The binder covers a mostly helical surface of a BTB domain-containing protein from Caenorhabditis, where a tryptophan and several leucines lie among charged and polar side chains.

Target sequence: MTGFDDEDSSGNKENDDIVLKVKEEKFEVDKKFLAENSTYFNNLFFKSSDESGKTEIELEDADPQEFKNFLKVLHEEEPIDDETVEEILKLADKYDSKNALKRCEEFLIDKSAKPLKMKFNAAIQYKLNKLKKKCMSNMESKEDIQEIAEEDARHFNASVWKELLQKALSLD

The starting design is a helical minibinder of 82 residues: SAEDMTPEELERHNAQILRELKPLERAARRVAADGGLSAAQKKRKAIAIGRKFLPVLDRVVTHPPEILQEIQIVHRLIVALL

In silico complex, binder last:
Amino acid sequence: MTGFDDEDSSGNKENDDIVLKVKEEKFEVDKKFLAENSTYFNNLFFKSSDESGKTEIELEDADPQEFKNFLKVLHEEEPIDDETVEEILKLADKYDSKNALKRCEEFLIDKSAKPLKMKFNAAIQYKLNKLKKKCMSNMESKEDIQEIAEEDARHFNASVWKELLQKALSLD
Amino acid sequence: SAEDMTPEELERHNAQILRELKPLERAARRVAADGGLSAAQKKRKAIAIGRKFLPVLDRVVTHPPEILQEIQIVHRLIVALL
């Protein structure tokens, strides 16, 4: 597993490592590192009475390849790109990894070629305020607004609807 | 802000917001459902309703389900504007 201390732990008495089982795959990870990068794992490793002290924990409802990519991103072994940003967002949200969310946001703002609709929906779903503002500034046509303001956007709060309505009223 | 309100103040605020949202939602729904209006007529009505919606949307501080339900109609106003 890239980015993990997998070779020095055979005699390690400090319980620095744990095995995470994701379906049929196992990942040996540094507990402190993962906890520093994820509130979910901090709680899992150090706050849960059921799981503290275990050497192996099974993670449910996760894809092994997506989890592997997520770990590589946390260890800065691979950049975030358009091929992986959506799966990284999903896992960063699931595991409450604020730094990974911030890095996805910066990528979507600065480098991504994803469509405006995808970026705006991600900004709303994952509460990425800088990305939301950037997307609003990039809404320049009636078609942009119409595509984003579709009927199944039931989750939009009043602030989002106000901004969209203001934009629509401002276009001739 | 929601942080500056007691639960009772917030409940009264949301009740007032709903009293203002409901007639606006009803007006927007009637425009969307009126097959006898031309596109230009729908747009003019949507502009008038939209201008009334904006200050109410600006005063929403929390989003209980009943408020989320009432503001969803704004998508239909936007369609009529576009």

Every structure and outcome described here comes from computational prediction, and none has been measured. Each candidate is compared with the parent sequence, the best design so far, and its mutations carry forward only if it improves on that parent. Mutations are always in the binder.

What happens on changing valine 60 to leucine and arginine 76 to leucine? The pair is predicted to be harmful. In the binder's loop, Val60 rests against target Ala158, which leucine only grazes, while position 76 has no steady contact either way. Binder Leu54 and Leu57 also lose contacts, suggesting that the second helix shifts.

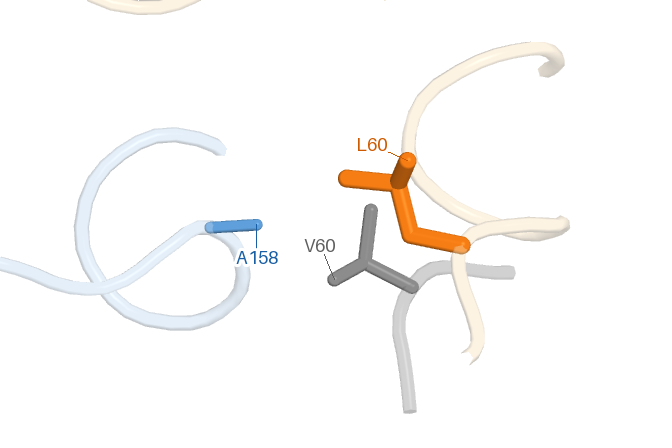
Valine 60 to leucine beside target Ala158, with the old side chain gray, the new one orange and the target blue. The close-ups each come from a single predicted structure, whose polar contacts are dashed; the text follows the consensus of the predictions, so the two can differ.

How does isoleucine 71 to alanine fare? This mutation is predicted to be helpful, and the candidate becomes the parent sequence. From the third helix, isoleucine touches target Asn157, Ala158 and Trp161, whereas alanine keeps only Trp161. Lost contacts do not explain a gain, but a smaller side chain may let the helix settle differently.

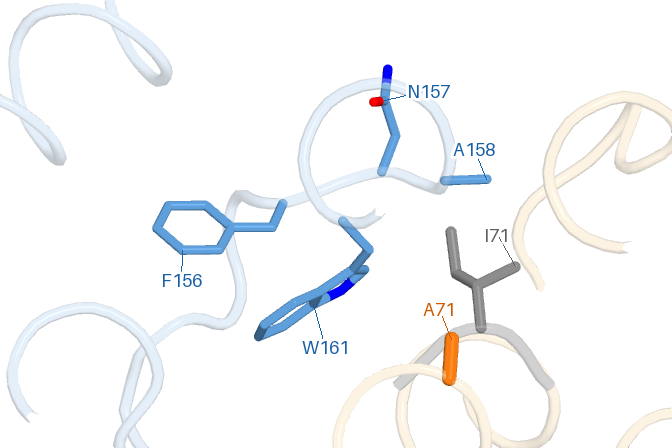
Isoleucine 71 to alanine, with target Asn157, Ala158 and Trp161.

What about aspartate 58 to tryptophan with glutamine 72 to tyrosine? Together they are predicted to be very harmful. Position 58 loses its salt bridge to target Lys162. Gln72 hydrogen-bonds to the target backbone at Ala149 and Glu150, while tyrosine bonds at Glu151 instead and reaches Arg154. Either bulky ring could be responsible.

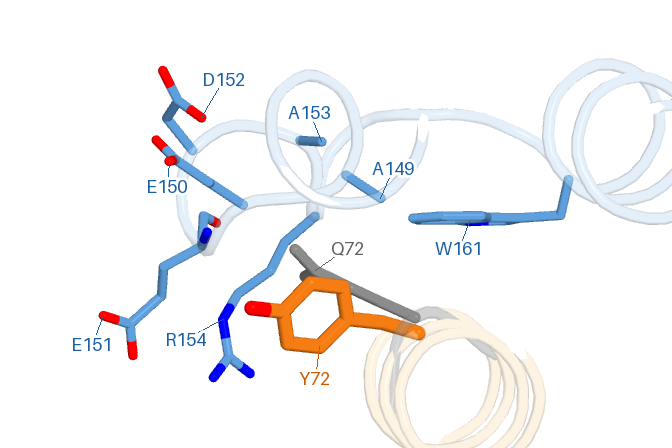
Glutamine 72 to tyrosine, with target Ala149 through Arg154 and Trp161.

Does changing the last residue, leucine 82 to serine, matter? The change is predicted to be harmless, leaving the parent sequence in place. Nonpolar contact with target Ala168 and Leu169 gives way to a hydrogen bond with Gln146, perhaps an even trade.

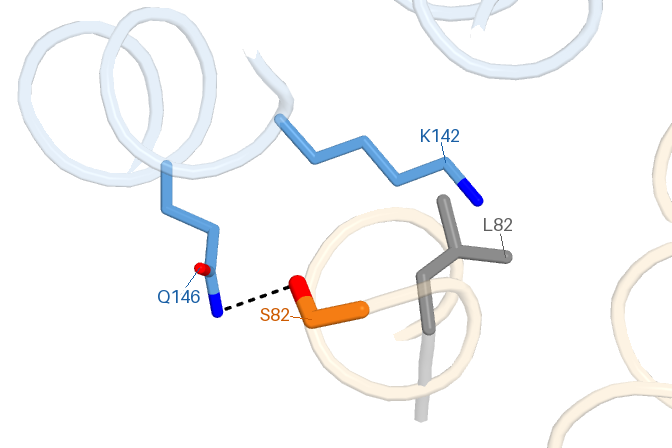
Leucine 82 to serine near target Lys142 and Gln146, with the old binder overlaid on the new pose.

What follows from alanine 71 to leucine plus leucine 82 to tyrosine? The prediction is that they are harmful. Leu71 regains target Ala158, and Tyr82 leaves Ala168 and Leu169 for Gln146 and Lys142, hydrogen-bonding to the latter's backbone. Renewed bulk at 71 would fit the earlier result there, though this candidate does not isolate it.

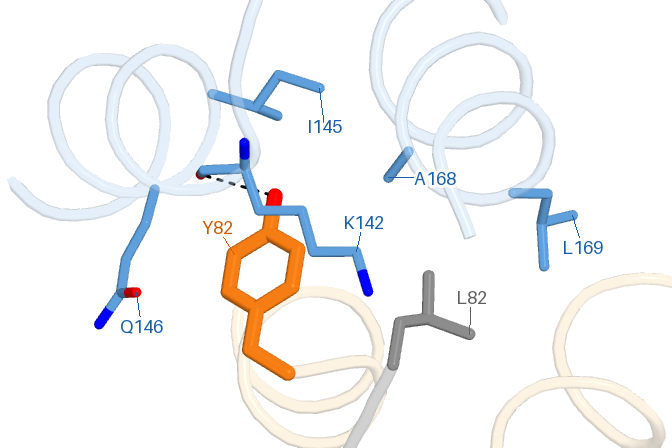
Leucine 82 to tyrosine, with target Lys142, Gln146, Ala168 and Leu169.

And aspartate 58 to glutamate? The longer acid is predicted to be harmless. It still lies against target Lys162 but no longer forms the salt bridge, so that bridge appears dispensable.

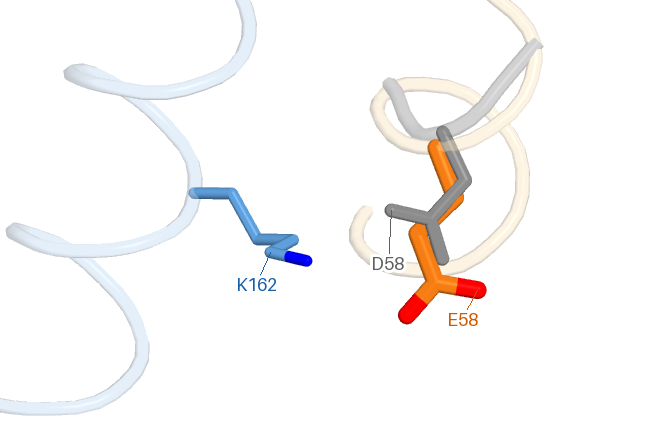
Aspartate 58 to glutamate beside target Lys162.

What does leucine 82 to alanine do? It is predicted to be harmless. Alanine meets target Lys142 in place of Ala168 and Leu169, and binder Ile78 picks up target Gln146 and Ala149. The chain end seems able to rearrange at little cost.

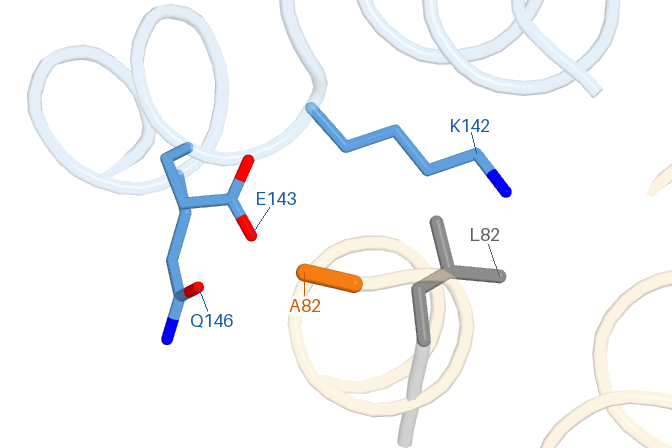
Leucine 82 to alanine near target Lys142, Glu143 and Gln146, with the old binder overlaid on the new pose.

How do valine 60 to leucine and glutamine 72 to glutamate fare together? This candidate is predicted to be very harmful. Leu60 loses target Ala158, and binder His63 lets go of target Asn157 and Ala158. Glu72 gives up glutamine's backbone hydrogen bonds and its contact with target Trp161, merely brushing Ala153. Glutamate cannot donate a hydrogen bond to a backbone carbonyl, which may account for part of the damage.

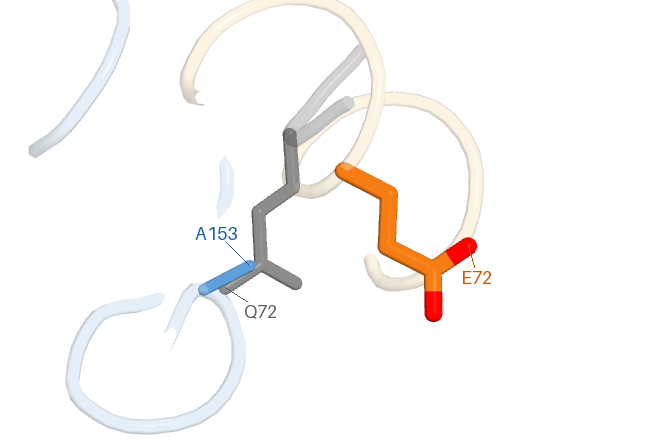
Glutamine 72 to glutamate near target Ala153, with the old binder overlaid on the new pose.

What of leucine 54 to serine with leucine 68 to valine? The combination is predicted to be harmless. Serine gives up most of leucine's contact with target Lys162, Leu165 and Gln166, and position 68 moves from target Asn157 to Arg154. A new hydrogen bond from binder His75 to the backbone of target Leu165 may compensate.

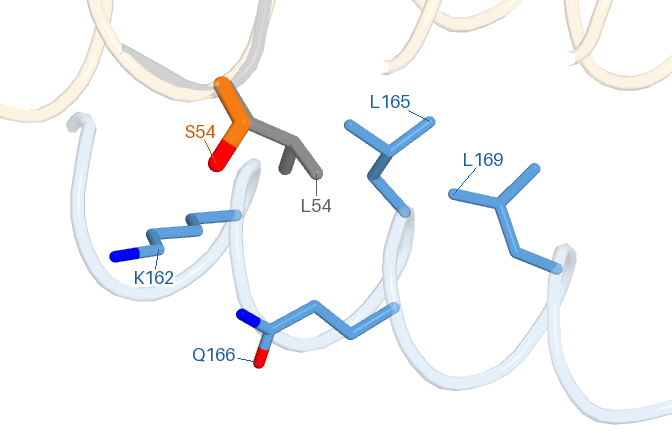
Leucine 54 to serine, with target Lys162, Leu165, Gln166 and Leu169.

What comes of histidine 75 to valine and alanine 80 to tyrosine? They are predicted to be harmless. Valine keeps target Trp161 but loses Leu164 and Leu165. Position 80, previously just skimming target Gln146, now hydrogen-bonds through its backbone to Lys142, possibly offsetting the loss.

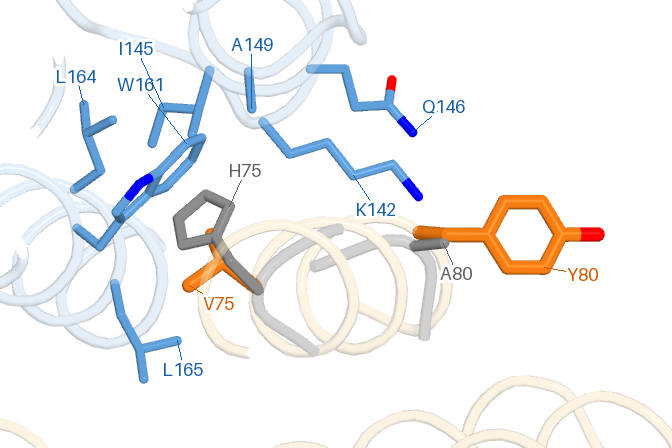
Histidine 75 to valine and alanine 80 to tyrosine, with target Lys142, Gln146, Trp161, Leu164 and Leu165.

In the second helix, how about isoleucine 47 to asparagine with phenylalanine 53 to tryptophan? The predicted effect is harmless. Asn47 sits more firmly against target Leu169, and the larger ring at 53 extends beyond Leu165 to Trp161 and Lys162. Binder Ala71 and Leu57 lose those respective partners, so contact seems mainly redistributed.

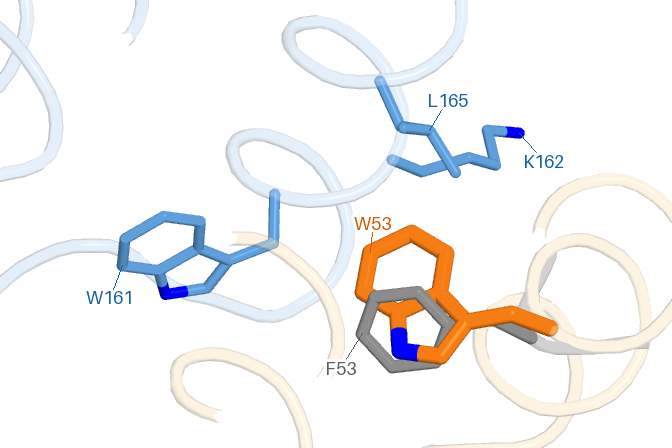
Phenylalanine 53 to tryptophan, with target Trp161, Lys162 and Leu165.

Does leucine 57 to valine make a difference? Shortening this side chain is predicted to be harmless. It retains target Lys162 and loses Ala158 and Trp161, but binder Leu68 and Phe53 take these up, apparently covering for it.

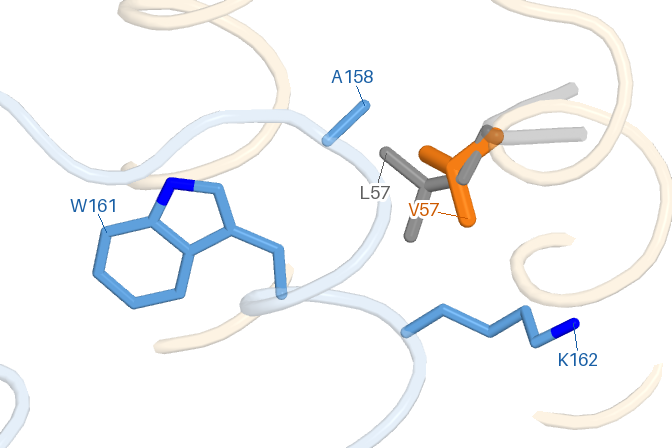
Leucine 57 to valine, with target Ala158, Trp161 and Lys162.

What about alanine 80 to arginine? The added charge is predicted to be harmless. Both residues make only glancing contact with target Gln146.

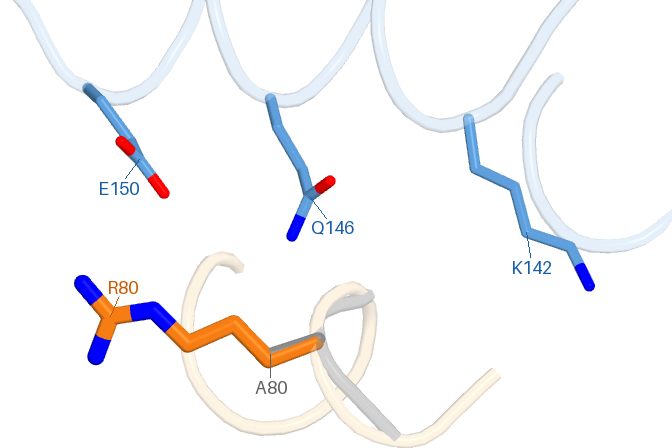
Alanine 80 to arginine, with target Lys142, Gln146 and Glu150.

How does aspartate 58 to tyrosine turn out? It is predicted to be harmful. Tyrosine touches target Lys162 without a salt bridge, while binder Leu54 loses Lys162 and binder His63 loses its hold on target Ala158. Since glutamate is tolerated without the bridge, the likelier cause is the ring's bulk or the missing negative charge.

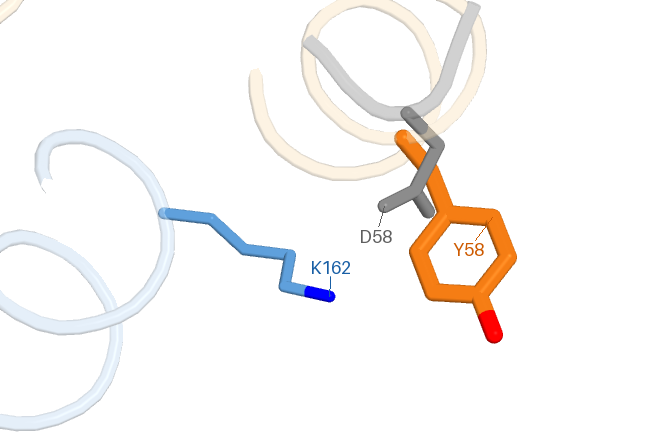
Aspartate 58 to tyrosine beside target Lys162.

What happens with lysine 43 to leucine and arginine 76 to lysine? This pair is predicted to be harmful. Leucine cannot keep the salt bridge from Lys43 to target Asp172. Arg76 leans on target Ala149, whereas lysine only brushes Ala149 and Glu150. Either loss could matter.

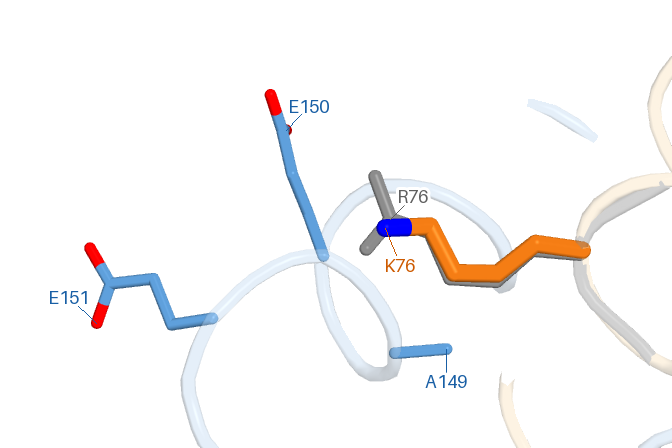
Arginine 76 to lysine, with target Ala149, Glu150 and Glu151.

And arginine 51 to asparagine with histidine 75 to phenylalanine? These mutations are predicted to be helpful, and both enter the parent sequence. Asn51 grazes target Leu169, where arginine has no steady contact. Phe75 keeps histidine's contacts with target Trp161, Leu164 and Leu165 and adds Ile145 and Ala149, while binder Arg76 gains a hydrogen bond to the Ala149 backbone. A nonpolar ring plausibly suits this hydrophobic patch better, although neither mutation is tested alone.

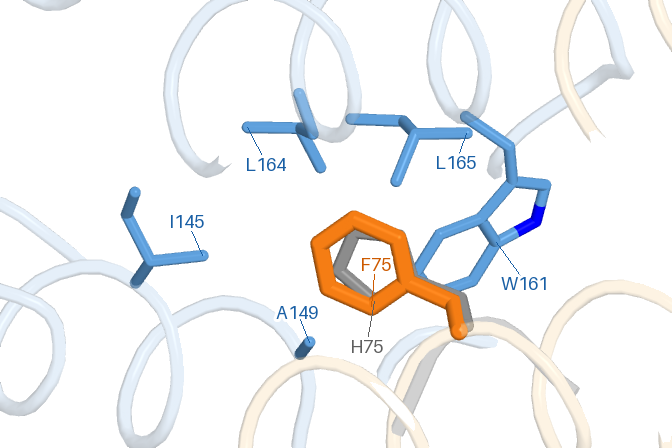
Histidine 75 to phenylalanine, with target Ile145, Ala149, Trp161, Leu164 and Leu165.

What does isoleucine 47 to lysine do? It is predicted to be harmless, and the parent sequence stands. Isoleucine is only just in reach of target Leu169, and lysine touches Leu169 and Leu171 as lightly.

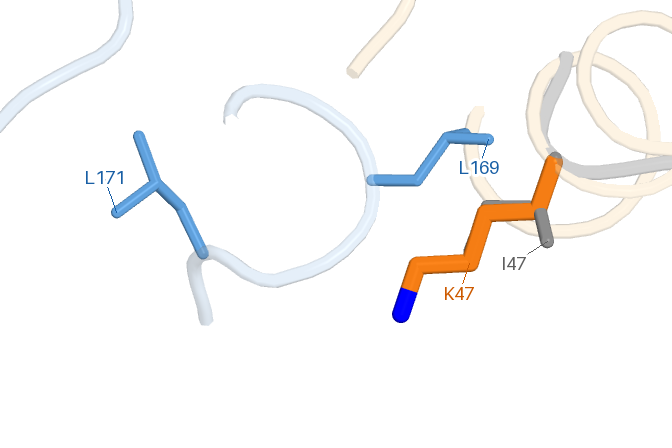
Isoleucine 47 to lysine, with target Leu169 and Leu171.

The best design carries isoleucine 71 to alanine, arginine 51 to asparagine and histidine 75 to phenylalanine. It is predicted to be far better than the start, with a confidently modelled interface.

Final sequence: SAEDMTPEELERHNAQILRELKPLERAARRVAADGGLSAAQKKRKAIAIGNKFLPVLDRVVTHPPEILQEAQIVFRLIVALL

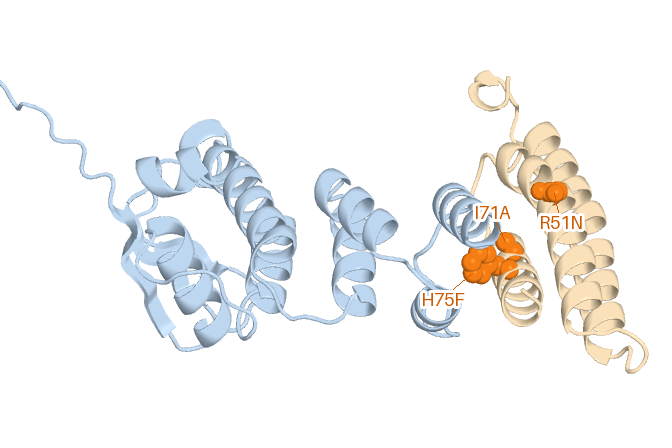
The whole final complex, with the target pale blue, the binder pale orange and the mutated side chains as orange spheres.

Against this target, the predictions favor a binder that covers the hydrophobic surface around target Trp161 and Leu165 with its second and third helices. The binder supplies Phe53, Leu54 and Leu57 from one, and from the other a nonpolar ring at 75, whose benefit is seen only alongside Asn51. A small residue at 71 is the one improvement isolated by a single mutation.

Around that center, the predictions favor an acidic residue at 58 facing target Lys162, and keeping binder Gln72, Arg76 and Lys43, which hydrogen-bond to the target backbone at Glu150, Ala149 and Asp172. Support for those three, and for Val60, comes only from paired mutations. Binder positions 47 and 80 tolerate varied side chains, and 54, 57 and 82 tolerate smaller ones. The changes to avoid are an aromatic ring at 58, bulk at 71 and, less certainly, leucine at 60 or tyrosine or glutamate at 72.